Researcher: The target is peptide methionine sulfoxide reductase MsrA: MFKRWFAIATLTLFFALYTWMPAVYAQDQAKAIFAGGCFWCMEKPFDELPGVISTTSGYTGGTKDNPTYEEVSSGNTGHAESVEVVYDPEQVSYDQLLDVYWHNVDPVDGGGQFCDRGSQYRPSIFYTSDDQKALAEQSKQTLEKSGQLPKPIQTTIVSASEFYPAEDYHQNYYETNSTWYHFYRFTCGRDQRLAKLWKQDNA

The starting antibody Fv is: VH: EVHLLESGGNLVQPGGSLRLSCAASGFTFSAYVMSWVRQAPGKGLEWVSGVMKNNSGTDYADAVKGRFTITRDNSKNTLYLQMNSLRAEDTAIYYCAKLSSFPPPGPLGSWGQGTLVTVSS VL: DIQMTQSPSSLSASVGDRVTITCQASQDINNRLAWYQQKPGKAPELRIYDASKLHTGVPSRFSGSGSGTDFTFTISSLQPEDIATYYCQQHYSFKQTFGPGTKVDIK

Structure prediction before any mutation:
């Protein structure tokens, strides 16, 4: 009689622990999608942010299904080079992701980003919820009212559509192809332009 | 099919100037890094210059730095090499080459037929 | 700049012989080395990239190996159509420098 009751209580306790763990995983992830020119450059600042679980470089905002890098590079698919950021909202907020985004793009350049020209390199925020839309719009208005920027913001805020991951060789490019990445980044002038935009005392 | 066609090779005197062109077709030109490679008569291949997908990312072999300028016009699918202050040692066949598709960094996967530049008094 | 050397500068071998060409880089280039074949009067053609990967359509008698600074190109059984000059090239950096070439002839 007593041994059966202790066995039942022990099994109930282990079962409760196992059922709790899966629910925690299901609730701890959110997604944000940003376009800011070359997605090699856009991955790194999000990967370095605590609370970001993963980044994926890809294509979105256009009409062609399952596009290749070459197809998007033609400028004829409507897609933008973009990064999908998977994050733990208990560790990092969407507002913090927006702050990283704004400081890593040229918001007043709608024809491309830095050395990269064409609609595939346009700056855009792709919202996945009404909350993201509201926060993105608010951050844009705050930045415009701040007077930091020399021109009106050209970054668009649009509803997210299907996100197509880029080819595997594009993922984590700044780590896997470091020499080419640093040459590209240096000659593109991205960091020089960002320093000029975001250092008010230097303007 | 990838096709690269060089033109503009000619006989010039030392100190002269010449502009080479490379007409590209059969691929999305704006998606690829492009290069010029030369070969003097009876000699090996020498990388001369390269340009990223836009004109801000360029570099040159030391022998031509300051004298040659690589540019591209993505609206015309054309690569250029402006050669100034030409010297006898610049005599070569000049090849237009396309880096192969990804993964980067890629080798030179496609080559034109070359155009001959002769620098002689 | 990354400087490339090749050895030997030329060789002659019989049909069916194993041919080996070496290439050295002045610094570590990982596996980012290509081999090109150039026949007289023709543009170079890519044969091997990333040290050991055969370009599409290249016969299996061609192979490559190495990493870091030391690389080897091998033709396991030389054929008459393999008469050419062979160049190594690093594709590790933007300045994609070539080796001086190795001329391969049939005895």

Where do they meet?

Modeller: The site includes Tyr69, Glu70, Tyr169, Trp180, Phe183 and Tyr184 in target helices, and Cys115, Asp116 and Tyr121 in loops. CDR-H1 lies by Glu70, while the other heavy-chain loops and CDR-L3 meet a largely aromatic surface. Binder residues carry HC or LC, for heavy or light chain, and are numbered sequentially along each; unprefixed residues are the target's. Every structure and binding outcome here comes from computation rather than experiment.

Researcher: Should HC Met52Ala with HC Phe102Tyr be considered a gain-of-binding mutant?

Modeller: No, it is predicted to lose binding. HC Met52, in CDR-H2, lies against Trp180, Phe183 and Tyr184, and alanine gives that up. In CDR-H3, the tyrosine hydrogen-bonds to Tyr69 and Tyr169 but leaves Trp40 and His170. The lost methionine packing is a plausible cost, though the pair hides each one's share.

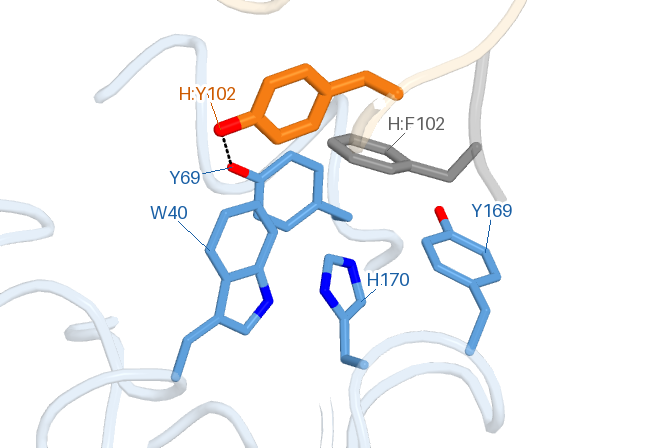
HC Phe102Tyr near Trp40, Tyr69, Tyr169 and His170, with the old side chain gray, the new one orange and target residues blue. Only one of the repeated predictions is pictured each time, with dashes for its possible hydrogen bonds; a bond that most other predictions lack is treated as absent in the text.

Researcher: What's the verdict on LC Ser93Glu?

Modeller: Favourable: predicted binding improves, making this the best design so far. Serine and glutamate alike only graze Thr179 and Trp180 from CDR-L3, and HC Phe102 loses Trp40, so the contacts don't explain the gain.

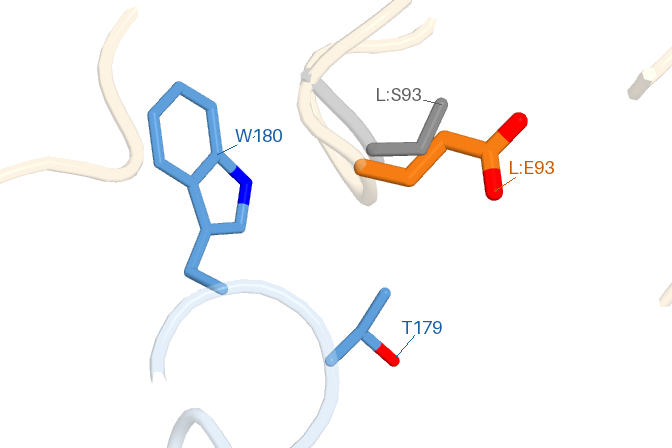
LC Ser93Glu beside Thr179 and Trp180.

Researcher: Say we add HC Phe27Ser and HC Ser56Asn to that design. Gain, loss, or no real change?

Modeller: A large predicted loss. The slight touch of HC Phe27 on Glu70 disappears, and position 56, once brushing Cys115, Thr187 and Cys188, keeps only Thr187. HC Tyr32 also stops packing against Glu70, so the phenylalanine may help hold CDR-H1 in shape.

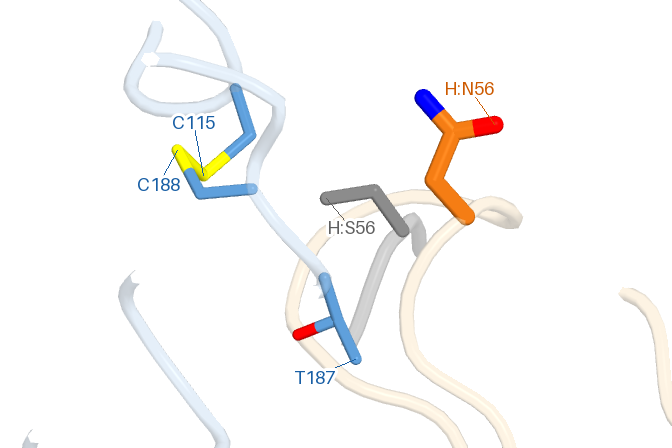
HC Ser56Asn near Cys115, Thr187 and Cys188.

Researcher: Is the interaction likely to be reinforced by HC Phe102Trp with LC Gln96His?

Modeller: No, it is predicted to be badly undermined. HC Phe102 rests against Tyr69 and Glu70 in the best design so far; tryptophan keeps Tyr69, adding a hydrogen bond, but leaves Glu70. LC Gln96 loses its contact with Trp180 on becoming histidine. HC Leu99 also leaves Trp180, and HC Thr28 loses a hydrogen bond to Glu70, suggesting that both patches loosen.

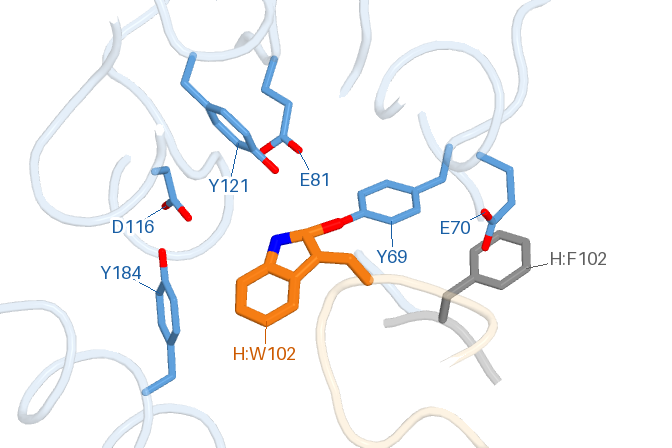
HC Phe102Trp with Tyr69, Glu70, Asp116, Tyr121 and Tyr184.

Researcher: Where does LC Glu93Asp with LC Phe94Arg land relative to the best design so far?

Modeller: Far below it in the predictions, with no reliable bound arrangement. LC Glu93 has little direct contact to lose, but LC Phe94 nestles against Trp180 and Phe183. Replacing that ring with a charged side chain is the likelier problem, though it isn't isolated.

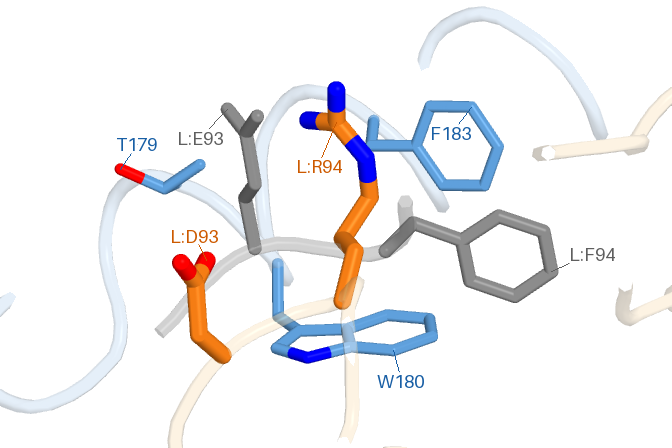
LC Phe94Arg and LC Glu93Asp near Thr179, Trp180 and Phe183.

Researcher: I need a binder at least as good as the best design so far. Does HC Phe102Glu clear that bar?

Modeller: Yes, it roughly matches it in predicted binding, though it isn't carried forward. Glutamate lies against Tyr169 instead of Tyr69 and Glu70, while HC Ala31 picks up Glu70. An aromatic ring seems dispensable here.

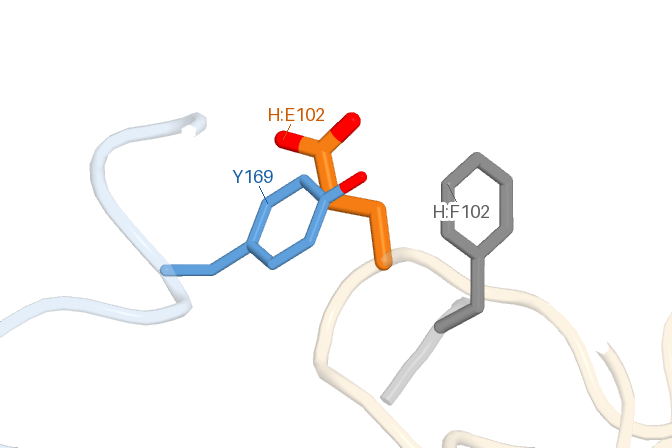
HC Phe102Glu beside Tyr169, with the old binder laid onto the new pose.

Researcher: Would HC Lys53Arg with HC Pro105Tyr count as a gain-of-binding mutant?

Modeller: No, the predicted effect is neutral, and neither is kept. HC Lys53 hydrogen-bonds to Tyr69 and Tyr121; arginine retains only Tyr69. HC Pro105 sits among Tyr169, Tyr173, Asn177 and Trp180, whereas tyrosine just skims Tyr173 and Trp180. HC Met52 and HC Pro103 also lose packing, but HC Pro104 gains Tyr173 and LC Arg32 bonds to the Thr176 backbone, perhaps compensating.

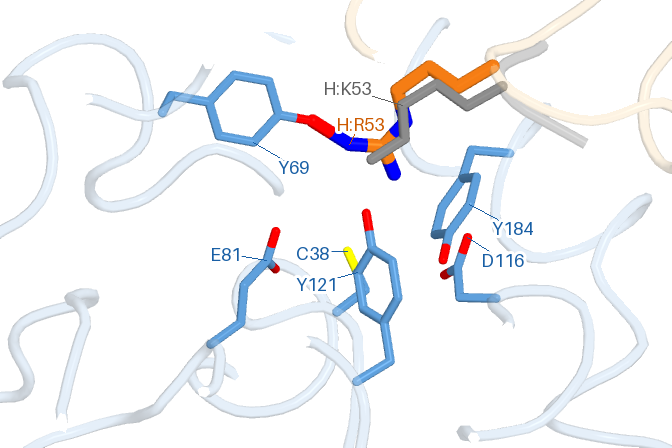
HC Lys53Arg with Tyr69, Asp116, Tyr121 and Tyr184.

Researcher: What's the verdict on HC Phe27Lys with HC Val33Tyr?

Modeller: Strongly unfavourable in the predictions, with no dependable placement on the target. The original CDR-H1 residues only brush Glu70 and Trp180, respectively. Lysine may unsettle the loop, or tyrosine may crowd Trp180, but there are no new contacts to judge by.

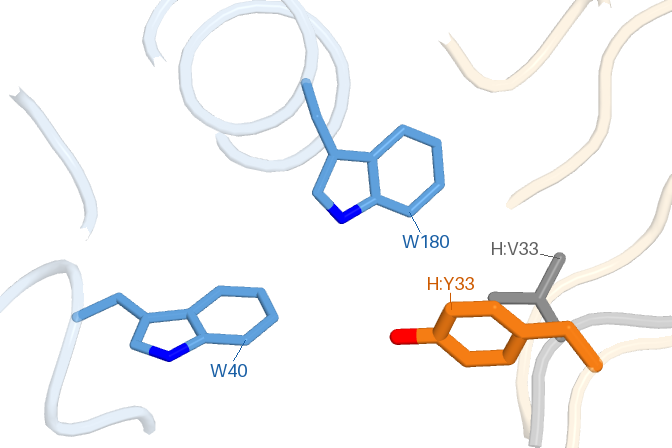
HC Val33Tyr near Trp40 and Trp180.

Researcher: Say we engineer in HC Lys53Phe and HC Pro103Ile. Gain, loss, or no real change?

Modeller: A large loss is predicted. Phenylalanine cannot make the lysine's hydrogen bonds and hardly reaches Tyr69. Isoleucine keeps the proline's packing with Trp40, Tyr169 and His170 and adds Tyr69 and Tyr173, but loses the backbone hydrogen bond to Tyr169. The broader packing apparently doesn't repay what is lost.

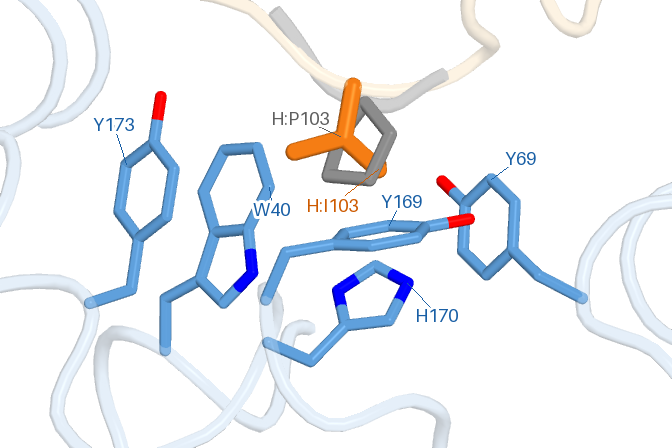
HC Pro103Ile among Trp40, Tyr69, Tyr169, His170 and Tyr173.

Researcher: Are HC Lys53Leu and HC Phe102Tyr likely to reinforce the interaction?

Modeller: No, they are expected to undermine it. Leucine drops the hydrogen bonds to Tyr69 and Tyr121, and the tyrosine keeps Tyr69 but not Glu70. Position 53 may need a side chain that can hydrogen-bond, though both mutants with tyrosine at 102 also fare worse.

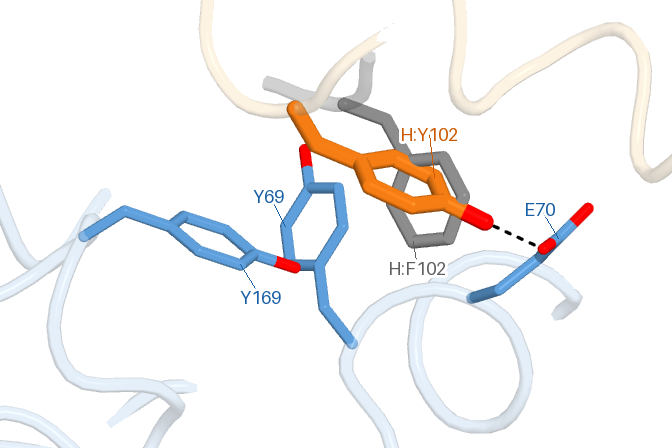
HC Phe102Tyr beside Tyr69, Glu70 and Tyr169.

Researcher: Where does HC Pro103Phe land against the best design so far?

Modeller: Far below it, by prediction, and no trustworthy complex emerges. This substitution alone replaces the compact proline tucked against Trp40, Tyr169 and His170. Together with the isoleucine mutant, it suggests that bulk here is poorly tolerated.

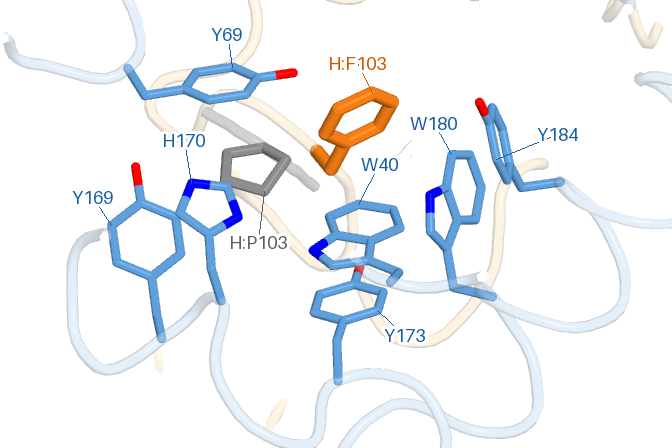
HC Pro103Phe with Trp40, Tyr169, His170 and surrounding aromatic target residues.

Researcher: Does HC Ser30Asn with HC Leu99Pro at least match the best design so far?

Modeller: No, its predicted binding falls short. Asparagine turns a glancing contact with Ser73 into a hydrogen bond to its backbone, but proline gives up the leucine's contact with Trp180. HC Val33 gains Trp180 and HC Phe102 gains Tyr169, while HC Pro103 leaves Trp40 and His170 and HC Pro105 leaves Asn177. Proline's restricted backbone may reshape CDR-H3.

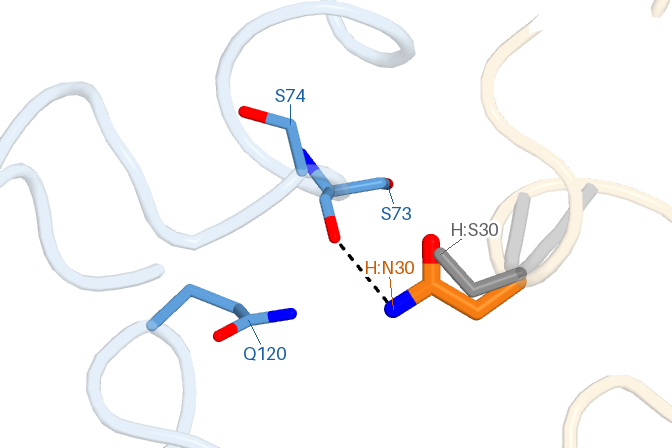
HC Ser30Asn near Ser73, Ser74 and Gln120.

Researcher: Should HC Tyr32Asn with HC Phe102Asn be considered a gain-of-binding mutant?

Modeller: No, it is predicted to lose a great deal of binding. HC Tyr32 both hydrogen-bonds to Glu70 and leans against it; the shorter asparagine does neither, and HC Thr28 loses part of its hold there too. Asparagine at 102 still meets Tyr69 and Glu70, so position 32 is the stronger suspect.

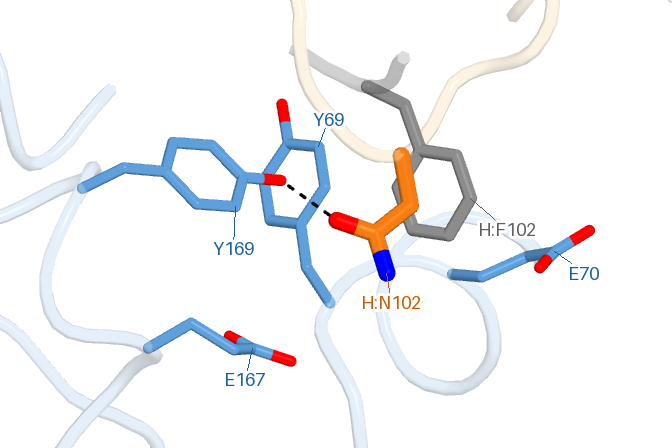
HC Phe102Asn with Tyr69, Glu70, Glu167 and Tyr169.

Researcher: And the verdict on LC Phe94Met?

Modeller: Unfavourable, with weaker predicted binding. Methionine still reaches Trp180 and Phe183, while HC Leu99 loses Trp180 and HC Ala31 gains Glu70. A flat, rigid ring probably fits these aromatics better than a flexible hydrophobic chain.

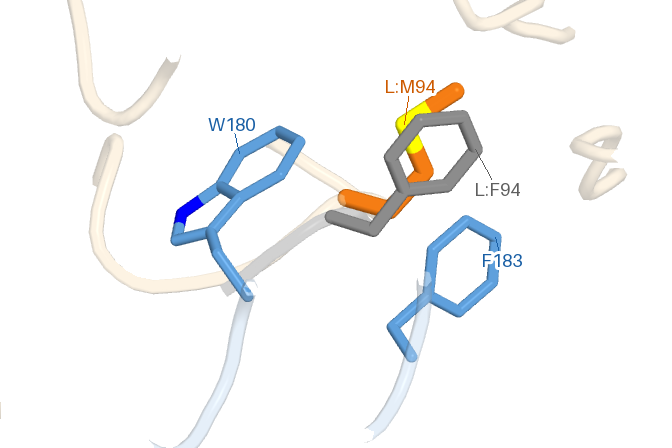
LC Phe94Met against Trp180 and Phe183.

Researcher: Suppose we combine HC Tyr32Asn with HC Pro105His. Gain, loss, or no real change?

Modeller: A large predicted loss, with no convincing binding mode. The pair removes the tyrosine that holds Glu70 and the proline spanning Tyr169 to Trp180. Since position 105 accepts tyrosine in another pairing, and both HC Tyr32Asn mutants fare badly, suspicion again falls on position 32.

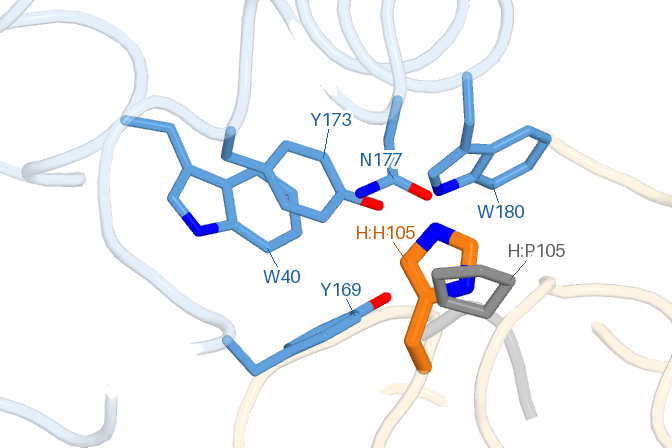
HC Pro105His near Trp40, Tyr169, Tyr173, Asn177 and Trp180.

Researcher: Is the interaction likely to be reinforced by HC Lys53His with HC Pro103Gly?

Modeller: Yes, it is predicted to be reinforced, and this becomes the best design so far. Histidine trades the bonds to Tyr69 and Tyr121 for one to Asp116, and packs against Asp116 and Tyr184. Glycine sheds the proline's contacts and makes a backbone hydrogen bond to Tyr173, as HC Pro104 loses its hold on Tyr173 and Trp180. HC Ala31, HC Val33 and HC Ser56 gain Glu70, Trp180 and Cys115, respectively. A polar ring and a more flexible loop may let the antibody settle closer, but neither can be credited alone.

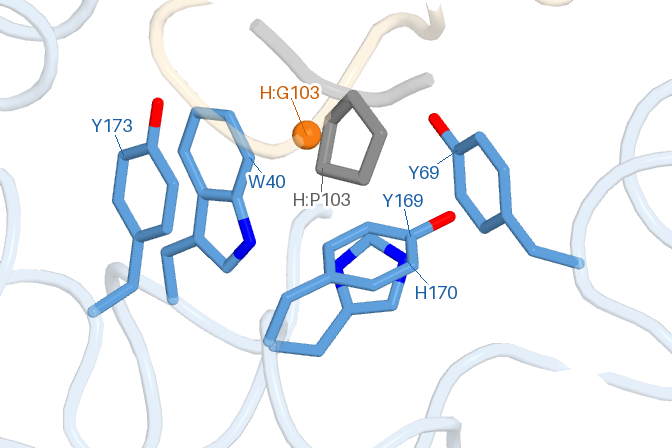
HC Pro103Gly among Trp40, Tyr69, Tyr169, His170 and Tyr173.

Researcher: Where does adding HC Ser101Leu land relative to that design?

Modeller: On par in predicted binding, and it isn't kept. This CDR-H3 serine only grazes Tyr169, and leucine finds no lasting contact, although HC Pro105 gains Tyr173. The added side chain seems to have little to engage.

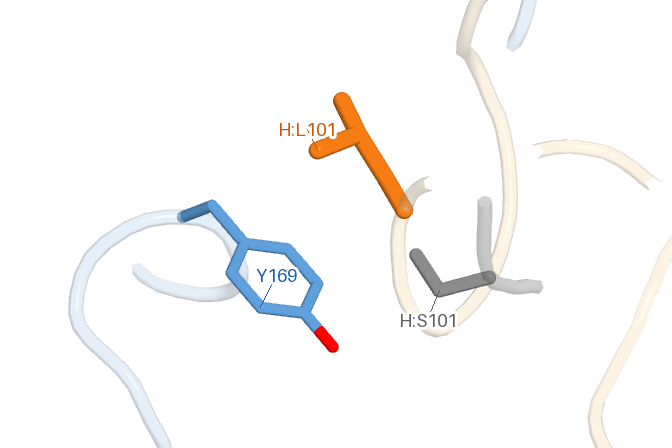
HC Ser101Leu near Tyr169.

Researcher: Which design is best overall?

Modeller: The one carrying LC Ser93Glu, HC Lys53His and HC Pro103Gly, predicted to bind far better than the start, with a confidently modelled interface.

Its sequence is: VH: EVHLLESGGNLVQPGGSLRLSCAASGFTFSAYVMSWVRQAPGKGLEWVSGVMHNNSGTDYADAVKGRFTITRDNSKNTLYLQMNSLRAEDTAIYYCAKLSSFGPPGPLGSWGQGTLVTVSS VL: DIQMTQSPSSLSASVGDRVTITCQASQDINNRLAWYQQKPGKAPELRIYDASKLHTGVPSRFSGSGSGTDFTFTISSLQPEDIATYYCQQHYEFKQTFGPGTKVDIK

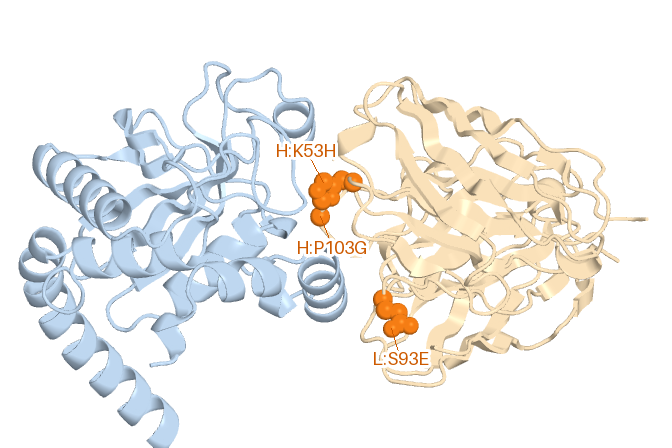
The whole final complex, with the target pale blue, the binder pale orange and side chains that differ from the start as orange spheres.

Researcher: So what does this target want from a binder?

Modeller: The predictions favour hydrophobic cover for Trp180, Phe183 and Tyr184, shared among a ring at LC Phe94, HC Met52, HC Leu99, HC Val33 and HC Pro105. They also favour hydrogen bonding and close packing to Glu70 from HC Tyr32 and HC Thr28. Near Asp116 and Cys115, polar side chains suit: HC Asn54, and HC His53 paired with the minimal HC Gly103, whose backbone reaches Tyr173. Glutamate is preferred to serine at LC 93 for unclear reasons, while HC 101 and HC 102 allow some variation.

The clearest things to avoid are bulk at HC 103 and losing the ring at LC 94. On evidence from paired substitutions only, the predictions also discourage nonpolar side chains at HC 53, shortening HC Tyr32 or HC Met52, proline at HC 99, and replacing HC Phe27.